The target is baculoviral IAP repeat-containing protein 5 from Apocrita.

Target sequence: MDLLPATSSLFWKSVRLGTFQDWPYQSSKDVCSPERMAAAGFFSIRTDDEPDLVECFICSKQLDGWEPTDDPWKEHKDHQPSCAFVKLQKQDECLWTVYELFELIKVYNIKEMEGALKSAKEKIMEEAAKHAEEVPLLFKGLRKNKRGGN

Starting binder: EMSEAEFRAFMRQLAAFLRRSPRGIVVEEGDGFIIYLRSDPSSPPSNPLRVTKENFRDLPLRFEPLQ

Here is the predicted structure of the unmutated complex.
Amino acid sequence: MDLLPATSSLFWKSVRLGTFQDWPYQSSKDVCSPERMAAAGFFSIRTDDEPDLVECFICSKQLDGWEPTDDPWKEHKDHQPSCAFVKLQKQDECLWTVYELFELIKVYNIKEMEGALKSAKEKIMEEAAKHAEEVPLLFKGLRKNKRGGN
Amino acid sequence: EMSEAEFRAFMRQLAAFLRRSPRGIVVEEGDGFIIYLRSDPSSPPSNPLRVTKENFRDLPLRFEPLQ
Repeated sequence: MDLLPATSSLFWKSVRLGTFQDWPYQSSKDVCSPERMAAAGFFSIRTDDEPDLVECFICSKQLDGWEPTDDPWKEHKDHQPSCAFVKLQKQDECLWTVYELFELIKVYNIKEMEGALKSAKEKIMEEAAKHAEEVPLLFKGLRKNKRGGN
Repeated sequence: EMSEAEFRAFMRQLAAFLRRSPRGIVVEEGDGFIIYLRSDPSSPPSNPLRVTKENFRDLPLRFEPLQ
């Protein structure tokens, strides 16, 4: 089952590259340039408070605190050596085989499913907590309301 | 080794993903599949790749079209 479509386009380097329009390090001398960031699997998820926040399209690892001399591929490997994209060691998607693309899709789908399950679990726990608070109150008040007072 | 049924399921899942990304389309033709890939997200799909149970492990996503 395919999971959510917006993030599936991030499989393509050119789409990831397009997320770096406001990236701080765009000089030709910068090692962590938009092109190298995208090639290393990252896309920008910047906010006003975190202008250099990025995420990997496969492992979802988030990194910030970038310096212009940082090598994005090295940083990705160092911080998340278990990432399937890192293990593949093919930054150029043109070199992926049909099989390799499918293997990355499987990892991507599992991570999307895990995230959806985590969100659903959190909602269930919130609802359970609300009901637990209501039960003691109902038990305490409703069973002995013979005087019309509380 | 992958069975024929497993290979067909694999290719149909790949087709669904390529449509959503969107990076290409997959046409089931006879006992195989043809993938038409875009060069980039804004280009039309034009680079046919014939994918078979025998070649999918080693077939790159981009190569010259078969003659």

All structures and effects on binding described here are computed predictions, and none has been tested experimentally.

R20L+R57E+P60V ranks far worse than the starting design and yields no reliable binding mode. In the starting binder, Arg57 hydrogen-bonds through its backbone to target Thr97 and rests against Tyr99, while Arg20 and Pro60 only graze the target. Losing the rigid proline may loosen the binder's loop, but the edits cannot be separated.

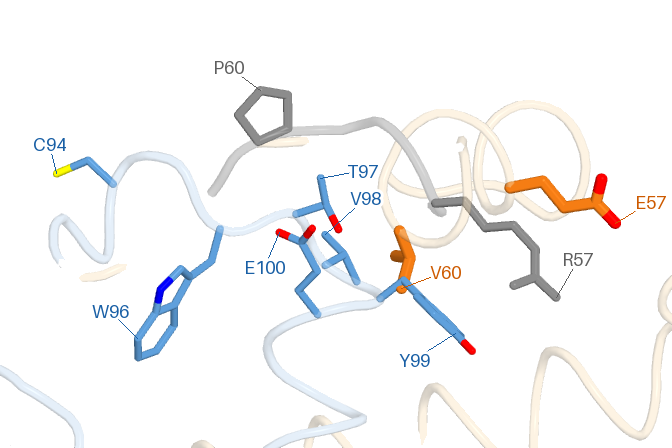
P60V and R57E overlaid on the earlier pose near target Trp96, Thr97 and Tyr99, with old side chains gray, new ones orange and target residues blue. In every panel, a dashed line is a polar contact in that particular model; a bond that most other predictions lack is treated as absent in the text.

S3D+K53R ranks about the same, so the starting design remains the running best. Neither loop position makes lasting contact with the target before or after the edits.

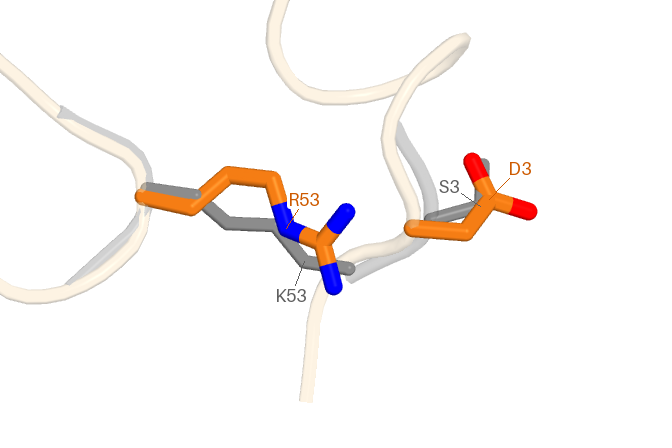
S3D and K53R, with no target residue close enough to draw.

F10M+S21T ranks better and becomes the running best. In the binder's first helix, Met10 keeps the contact with target Phe102 but gives up Val98. Thr21 retains serine's hydrogen bond to target Trp12 and its contact with Ser8, and also reaches Ser9. Threonine's extra methyl group may improve the fit, though either edit could account for the gain.

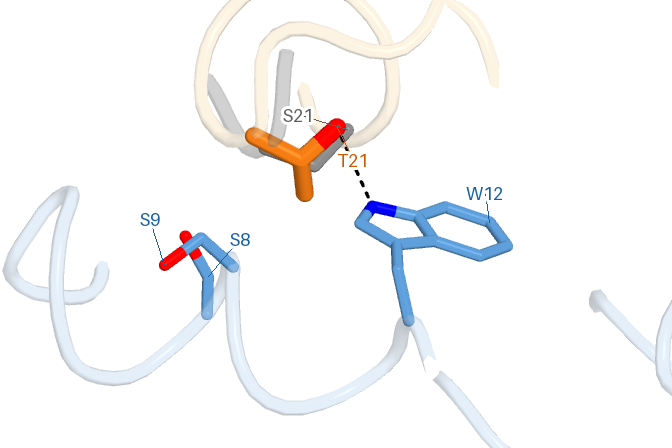
S21T beside target Ser8, Ser9 and Trp12.

L14H+L61R ranks far worse, and no dependable pose emerges. Both binder leucines lay against target Leu101, with Leu61 also meeting Trp96 and Val98. Polar or charged side chains probably suit this hydrophobic patch poorly.

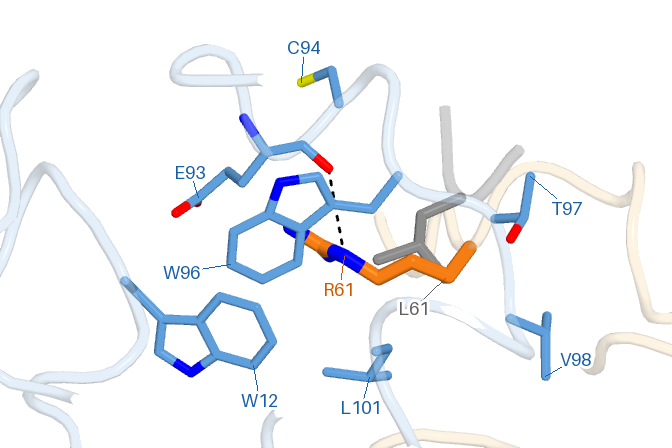
L61R near target Trp96, Val98 and Leu101.

With R20A+R23H+L59V, the design ranks worse. Binder His23 still meets target Trp12 but lacks arginine's salt bridge to Glu93, a plausible cost. Val59 preserves leucine's backbone hydrogen bond and packing with target Val98, while Ala20 loses a faint touch on Ser8. Binder Phe17 also parts from target Tyr108, and binder Phe56 from Val98.

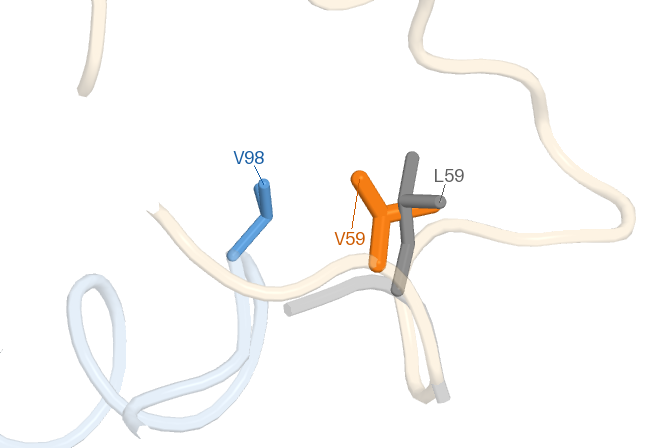
L59V next to target Val98.

T21D+R23K+E64D also ranks worse, although binder Lys23 keeps the salt bridge and Asp21 keeps the hydrogen bond to target Trp12. Asp21 no longer touches target Ser8, and binder Leu18 slips off Trp12; position 64 stays clear of the target. The packing around this tryptophan may matter alongside the polar bonds.

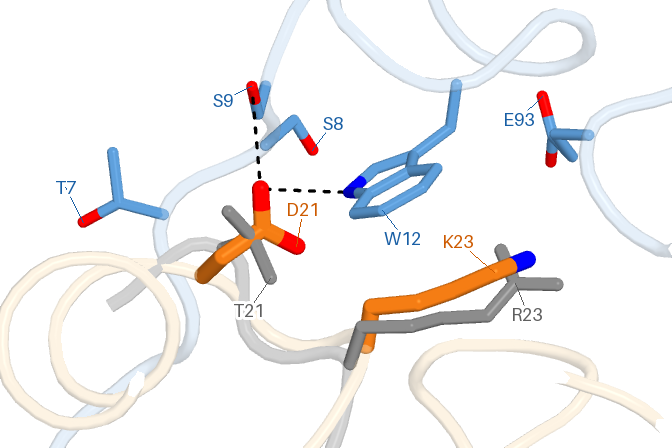
T21D and R23K near target Ser8, Ser9, Trp12 and Glu93.

L14I+R20E+S39D ranks better and is carried forward as the running best. Isoleucine shifts the contact at binder helix position 14 from target Leu101 to Phe102, joining binder Met10 and Gln13 around that ring. Glu20 brushes target Ser8 as arginine did, and loop position 39 remains off the interface. The new packing or the added negative charge could be responsible.

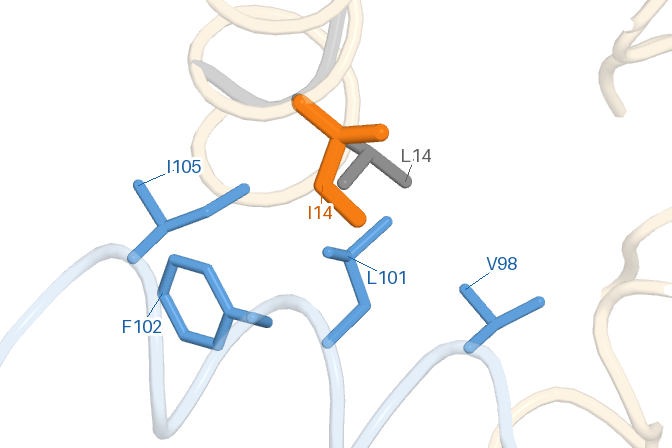
L14I among target Val98, Leu101, Phe102 and Ile105.

R23L+R57P ranks far worse. Binder Leu23 touches target Ser9 and Trp12 but cannot form the salt bridge to Glu93. Pro57 keeps the backbone bond to target Thr97 while losing Tyr99. Binder Leu18 and Thr21 both let go of Trp12, which probably outweighs a new contact between binder Ile14 and target Ile105.

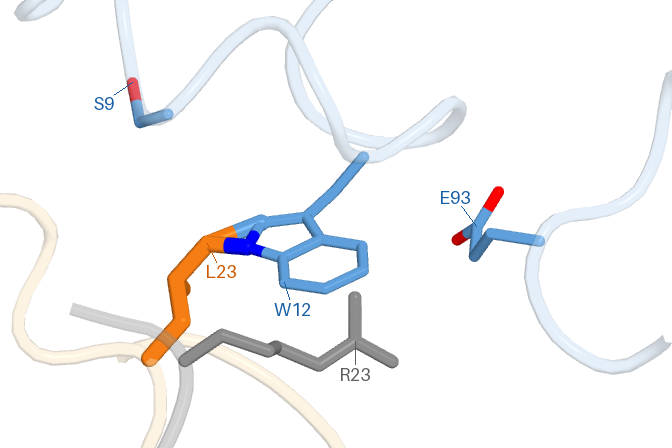
R23L beside target Ser9, Trp12 and Glu93.

The variant I14L+E20N+K53L ranks worse. Binder Leu14 now reaches both target Leu101 and Phe102, Asn20 still skims Ser8, and position 53 stays away from the target. These contacts do not explain the drop.

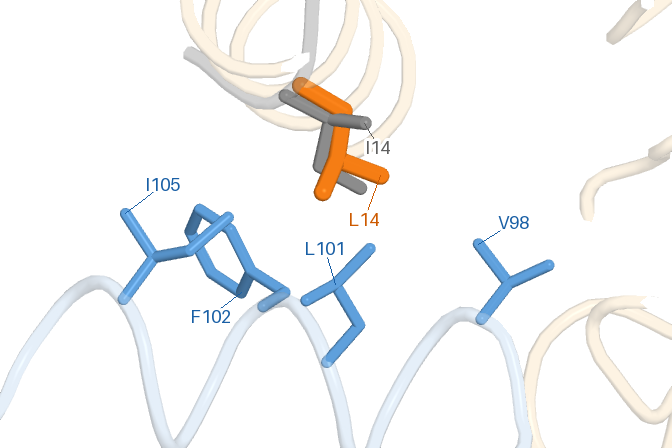
I14L near target Leu101 and Phe102.

L18I+P60I ranks far worse and cannot be placed on the target with confidence. Binder Leu18 supported target Trp12, whereas Pro60 only skirted target Cys94 through Thr97. This repeats the result seen with Val60, suggesting that proline helps shape the loop, although other edits accompany both replacements.

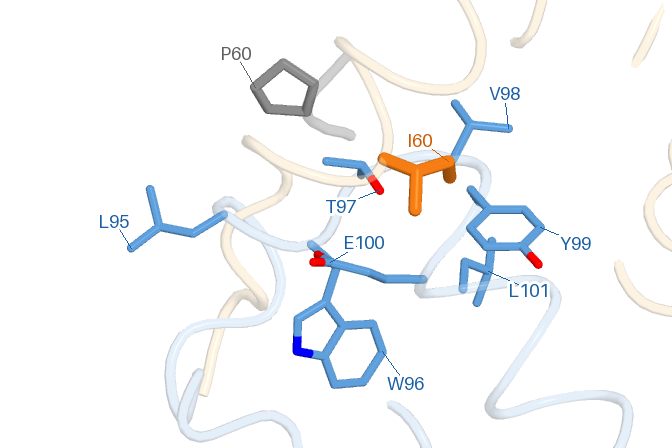
P60I overlaid on the earlier pose near target Trp96, Thr97 and Val98.

I35A+L61P ranks far worse as well. Proline has no amide hydrogen to donate, and binder position 61 loses its backbone bond to target Trp96, along with its Val98 contact. The bond from binder Arg57 to target Thr97 also disappears, pointing to disrupted backbone pairing. In the binder's second strand, Ala35 gives up a marginal contact with Val98.

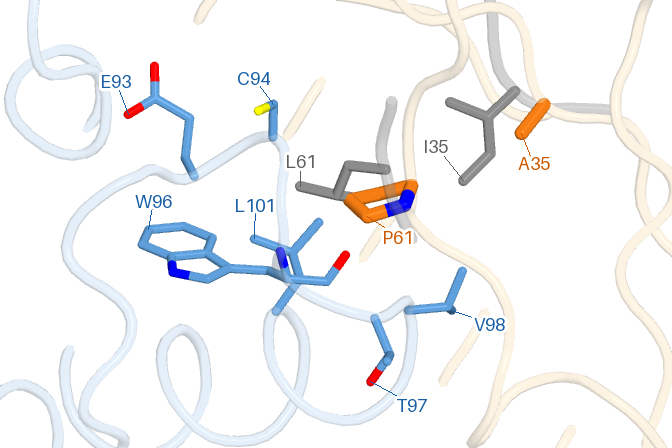
L61P and I35A near target Trp96, Thr97, Val98 and Leu101.

For M2L+L49I+L61F, the design ranks worse. Binder Phe61 preserves the backbone bond to target Trp96 and the contacts with Val98 and Leu101, but no longer nestles against Trp96. A flat ring may fit here less well than leucine. The other edits remove light touches on target Tyr99 and Val98.

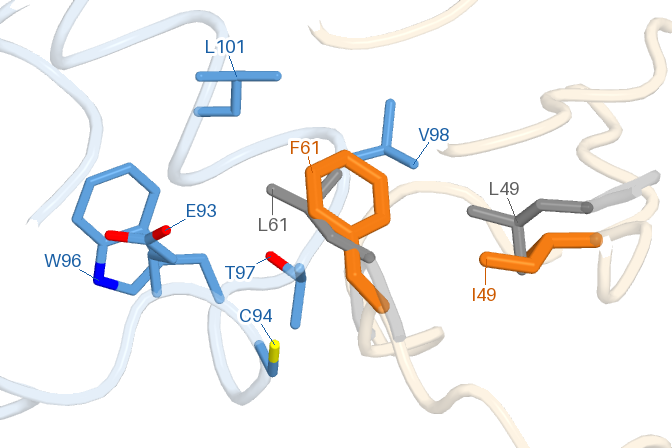
L61F and L49I near target Trp96, Val98 and Leu101.

A5E+R62D leaves the ranking essentially unchanged and is not carried forward. Binder helix position 5 stays off the interface. Asp62 loses arginine's packing against target Cys94 but keeps the backbone hydrogen bond to it, so the main chain may be what counts at this loop position.

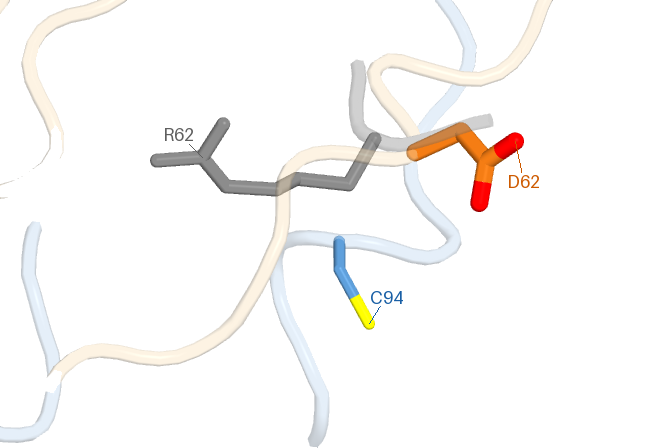
R62D beside target Cys94.

L59N+L61W ranks worse. Binder Asn59 loses both the backbone bond and the close packing that leucine made with target Val98. Trp61 stays hydrogen-bonded to target Trp96 but trades packing against it for Thr97, and binder Arg57 loses its bond to Thr97. A polar residue and a bulky ring together seem to unsettle the loop.

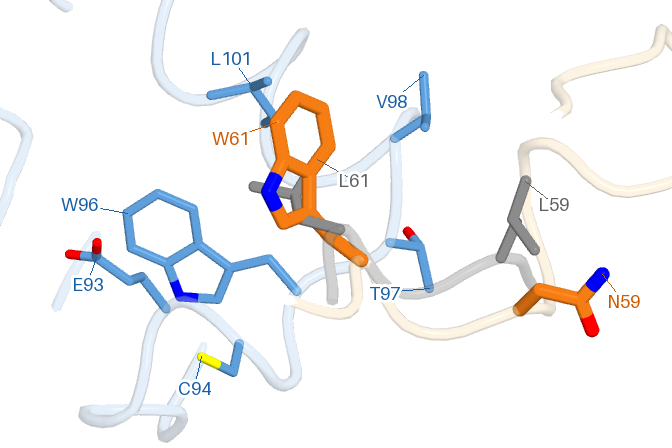
L61W and L59N near target Trp96, Thr97, Val98 and Leu101.

I14Y+R23K ranks far worse despite several new contacts. Binder Tyr14 spans target Phe102 and Ile105, while Lys23 keeps the salt bridge and adds target Phe11. However, binder Gln13 leaves Phe102, Leu18 leaves Trp12, and Thr21 leaves Ser9. The larger ring may prevent the helix from seating as before.

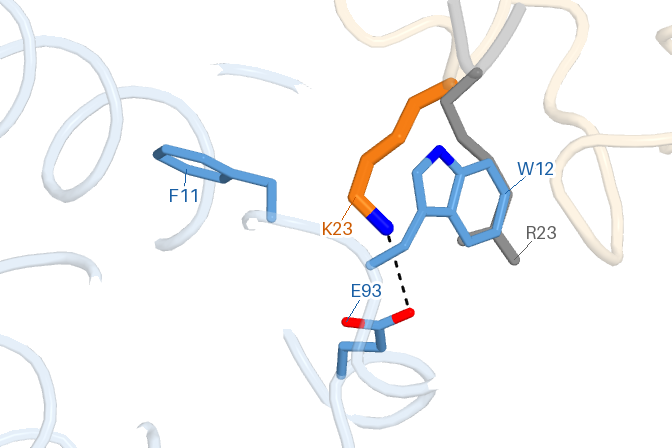
R23K near target Phe11, Trp12 and Glu93.

With F17W+L61A, the design again ranks far worse. In the binder's helix, Trp17 gains target Trp12 and Leu101 while losing Ser8. Ala61 keeps its backbone bond but is too short to preserve leucine's hydrophobic contacts. Binder Leu18 also loses target Trp12, Thr21 its hydrogen bond and Arg23 its salt bridge, so both the helix and the loop appear compromised.

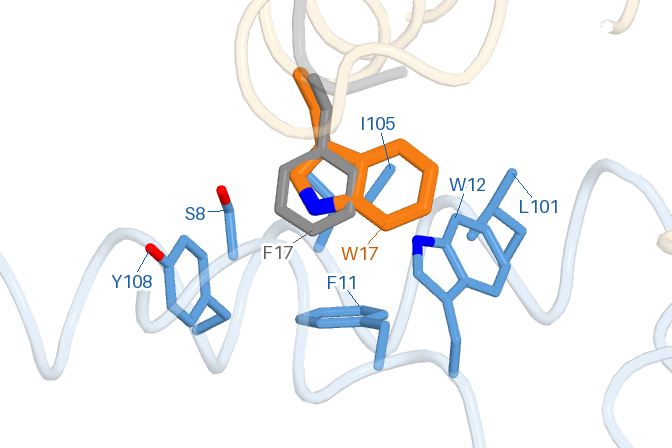
F17W among target Phe11, Trp12, Leu101, Ile105 and Tyr108.

M11W+F17Y+F56E ranks far worse, with no trustworthy pose to inspect. Binder Phe17 sat against target Ser8, Phe11, Ile105 and Tyr108, Phe56 lay against Val98 and Tyr99, and Met11 only grazed Val98. A hydroxyl or a charge on these largely nonpolar surfaces could be costly, as could the bulk of Trp11.

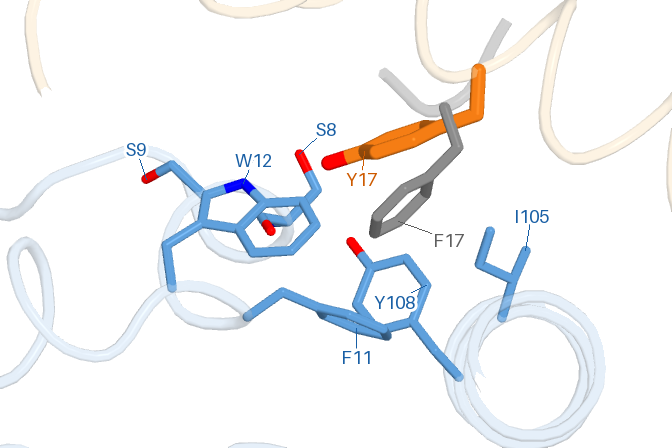
F17Y overlaid on the earlier pose near target Phe11, Ile105 and Tyr108.

M10Y+Q13W+R23V ranks far worse, and the binder shifts on the target. Its Tyr10 adds hydrogen bonds to target Glu103 and the Phe102 backbone, while Trp13 moves from Phe102 to Lys106 and Asn109. Val23 cannot make the salt bridge, binder Leu18 leaves target Trp12, and Thr21 loses its hydrogen bond. The new interactions apparently do not compensate for the weakened hold around Trp12.

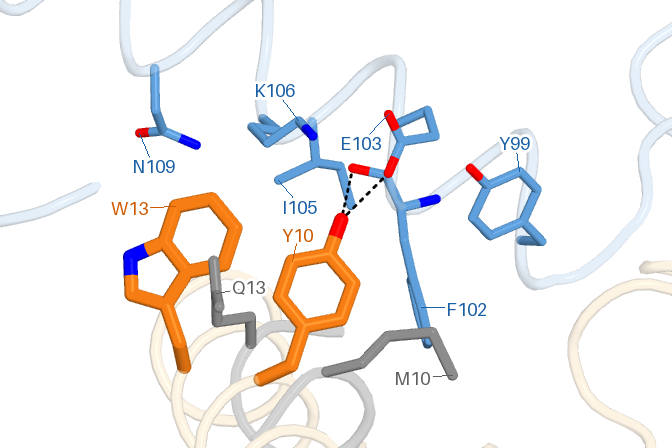
M10Y and Q13W near target Phe102, Glu103, Lys106 and Asn109.

R23P+F56R+L61A ranks far worse. Binder Pro23 loses both target Trp12 and Glu93. Arg56 and Ala61 retain their backbone bonds, but both give up target Val98, and Ala61 also loses its packing with Trp96 and Leu101. The hydrogen bonds from binder Thr21 and Arg57 go too. The remaining backbone pairing seems insufficient without side-chain support.

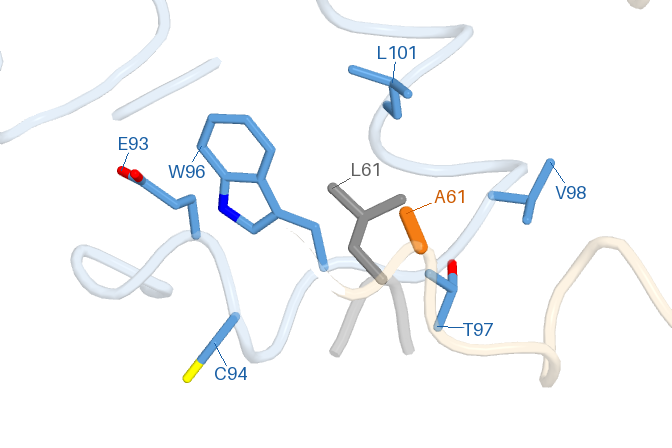
L61A near target Trp96, Val98 and Leu101.

The best design overall carries F10M+L14I+R20E+S21T+S39D. It ranks better than the starting design, and its interface is predicted with confidence.

Final binder: EMSEAEFRAMMRQIAAFLRETPRGIVVEEGDGFIIYLRDDPSSPPSNPLRVTKENFRDLPLRFEPLQ

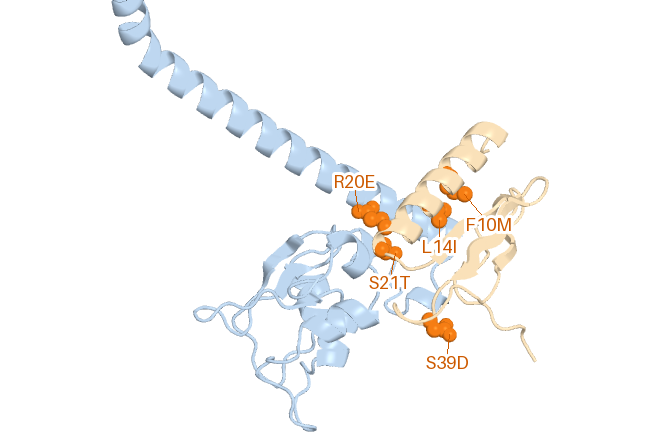
The final complex, with the target pale blue, the binder pale orange and side chains that differ from the start shown as orange spheres.

The predictions favor a binder that combines a closely fitted helix with a loop paired to the target's backbone. On the helix, Met10, Gln13 and Ile14 surround target Phe102, and Phe17 lies against target Phe11, Ile105 and Tyr108. Target Trp12 is best served by hydrophobic Leu18, a small hydroxyl-bearing residue such as Thr21, and Arg23 in the following loop, which also pairs with target Glu93. Every variant replacing that arginine ranks worse, even with lysine.

In the pairing loop, binder positions 56, 57, 59, 61 and 62 hydrogen-bond along target Cys94 to Tyr99. The predictions favor keeping Phe56, Leu59 and Leu61, with Val51 from the nearby strand, as hydrophobic cover for target Val98, along with Arg57 against Tyr99 and Pro60 within the loop. Binder positions 3, 5 and 62 appear to tolerate acidic side chains.

The changes to avoid are enlarging the helix's contact residues into tyrosine or tryptophan, putting polar groups on the hydrophobic patches, and swapping binder Leu61 for something smaller, aromatic or unable to keep its backbone bond. Because every variant combines edits, these preferences are inferred from recurring patterns rather than established one position at a time.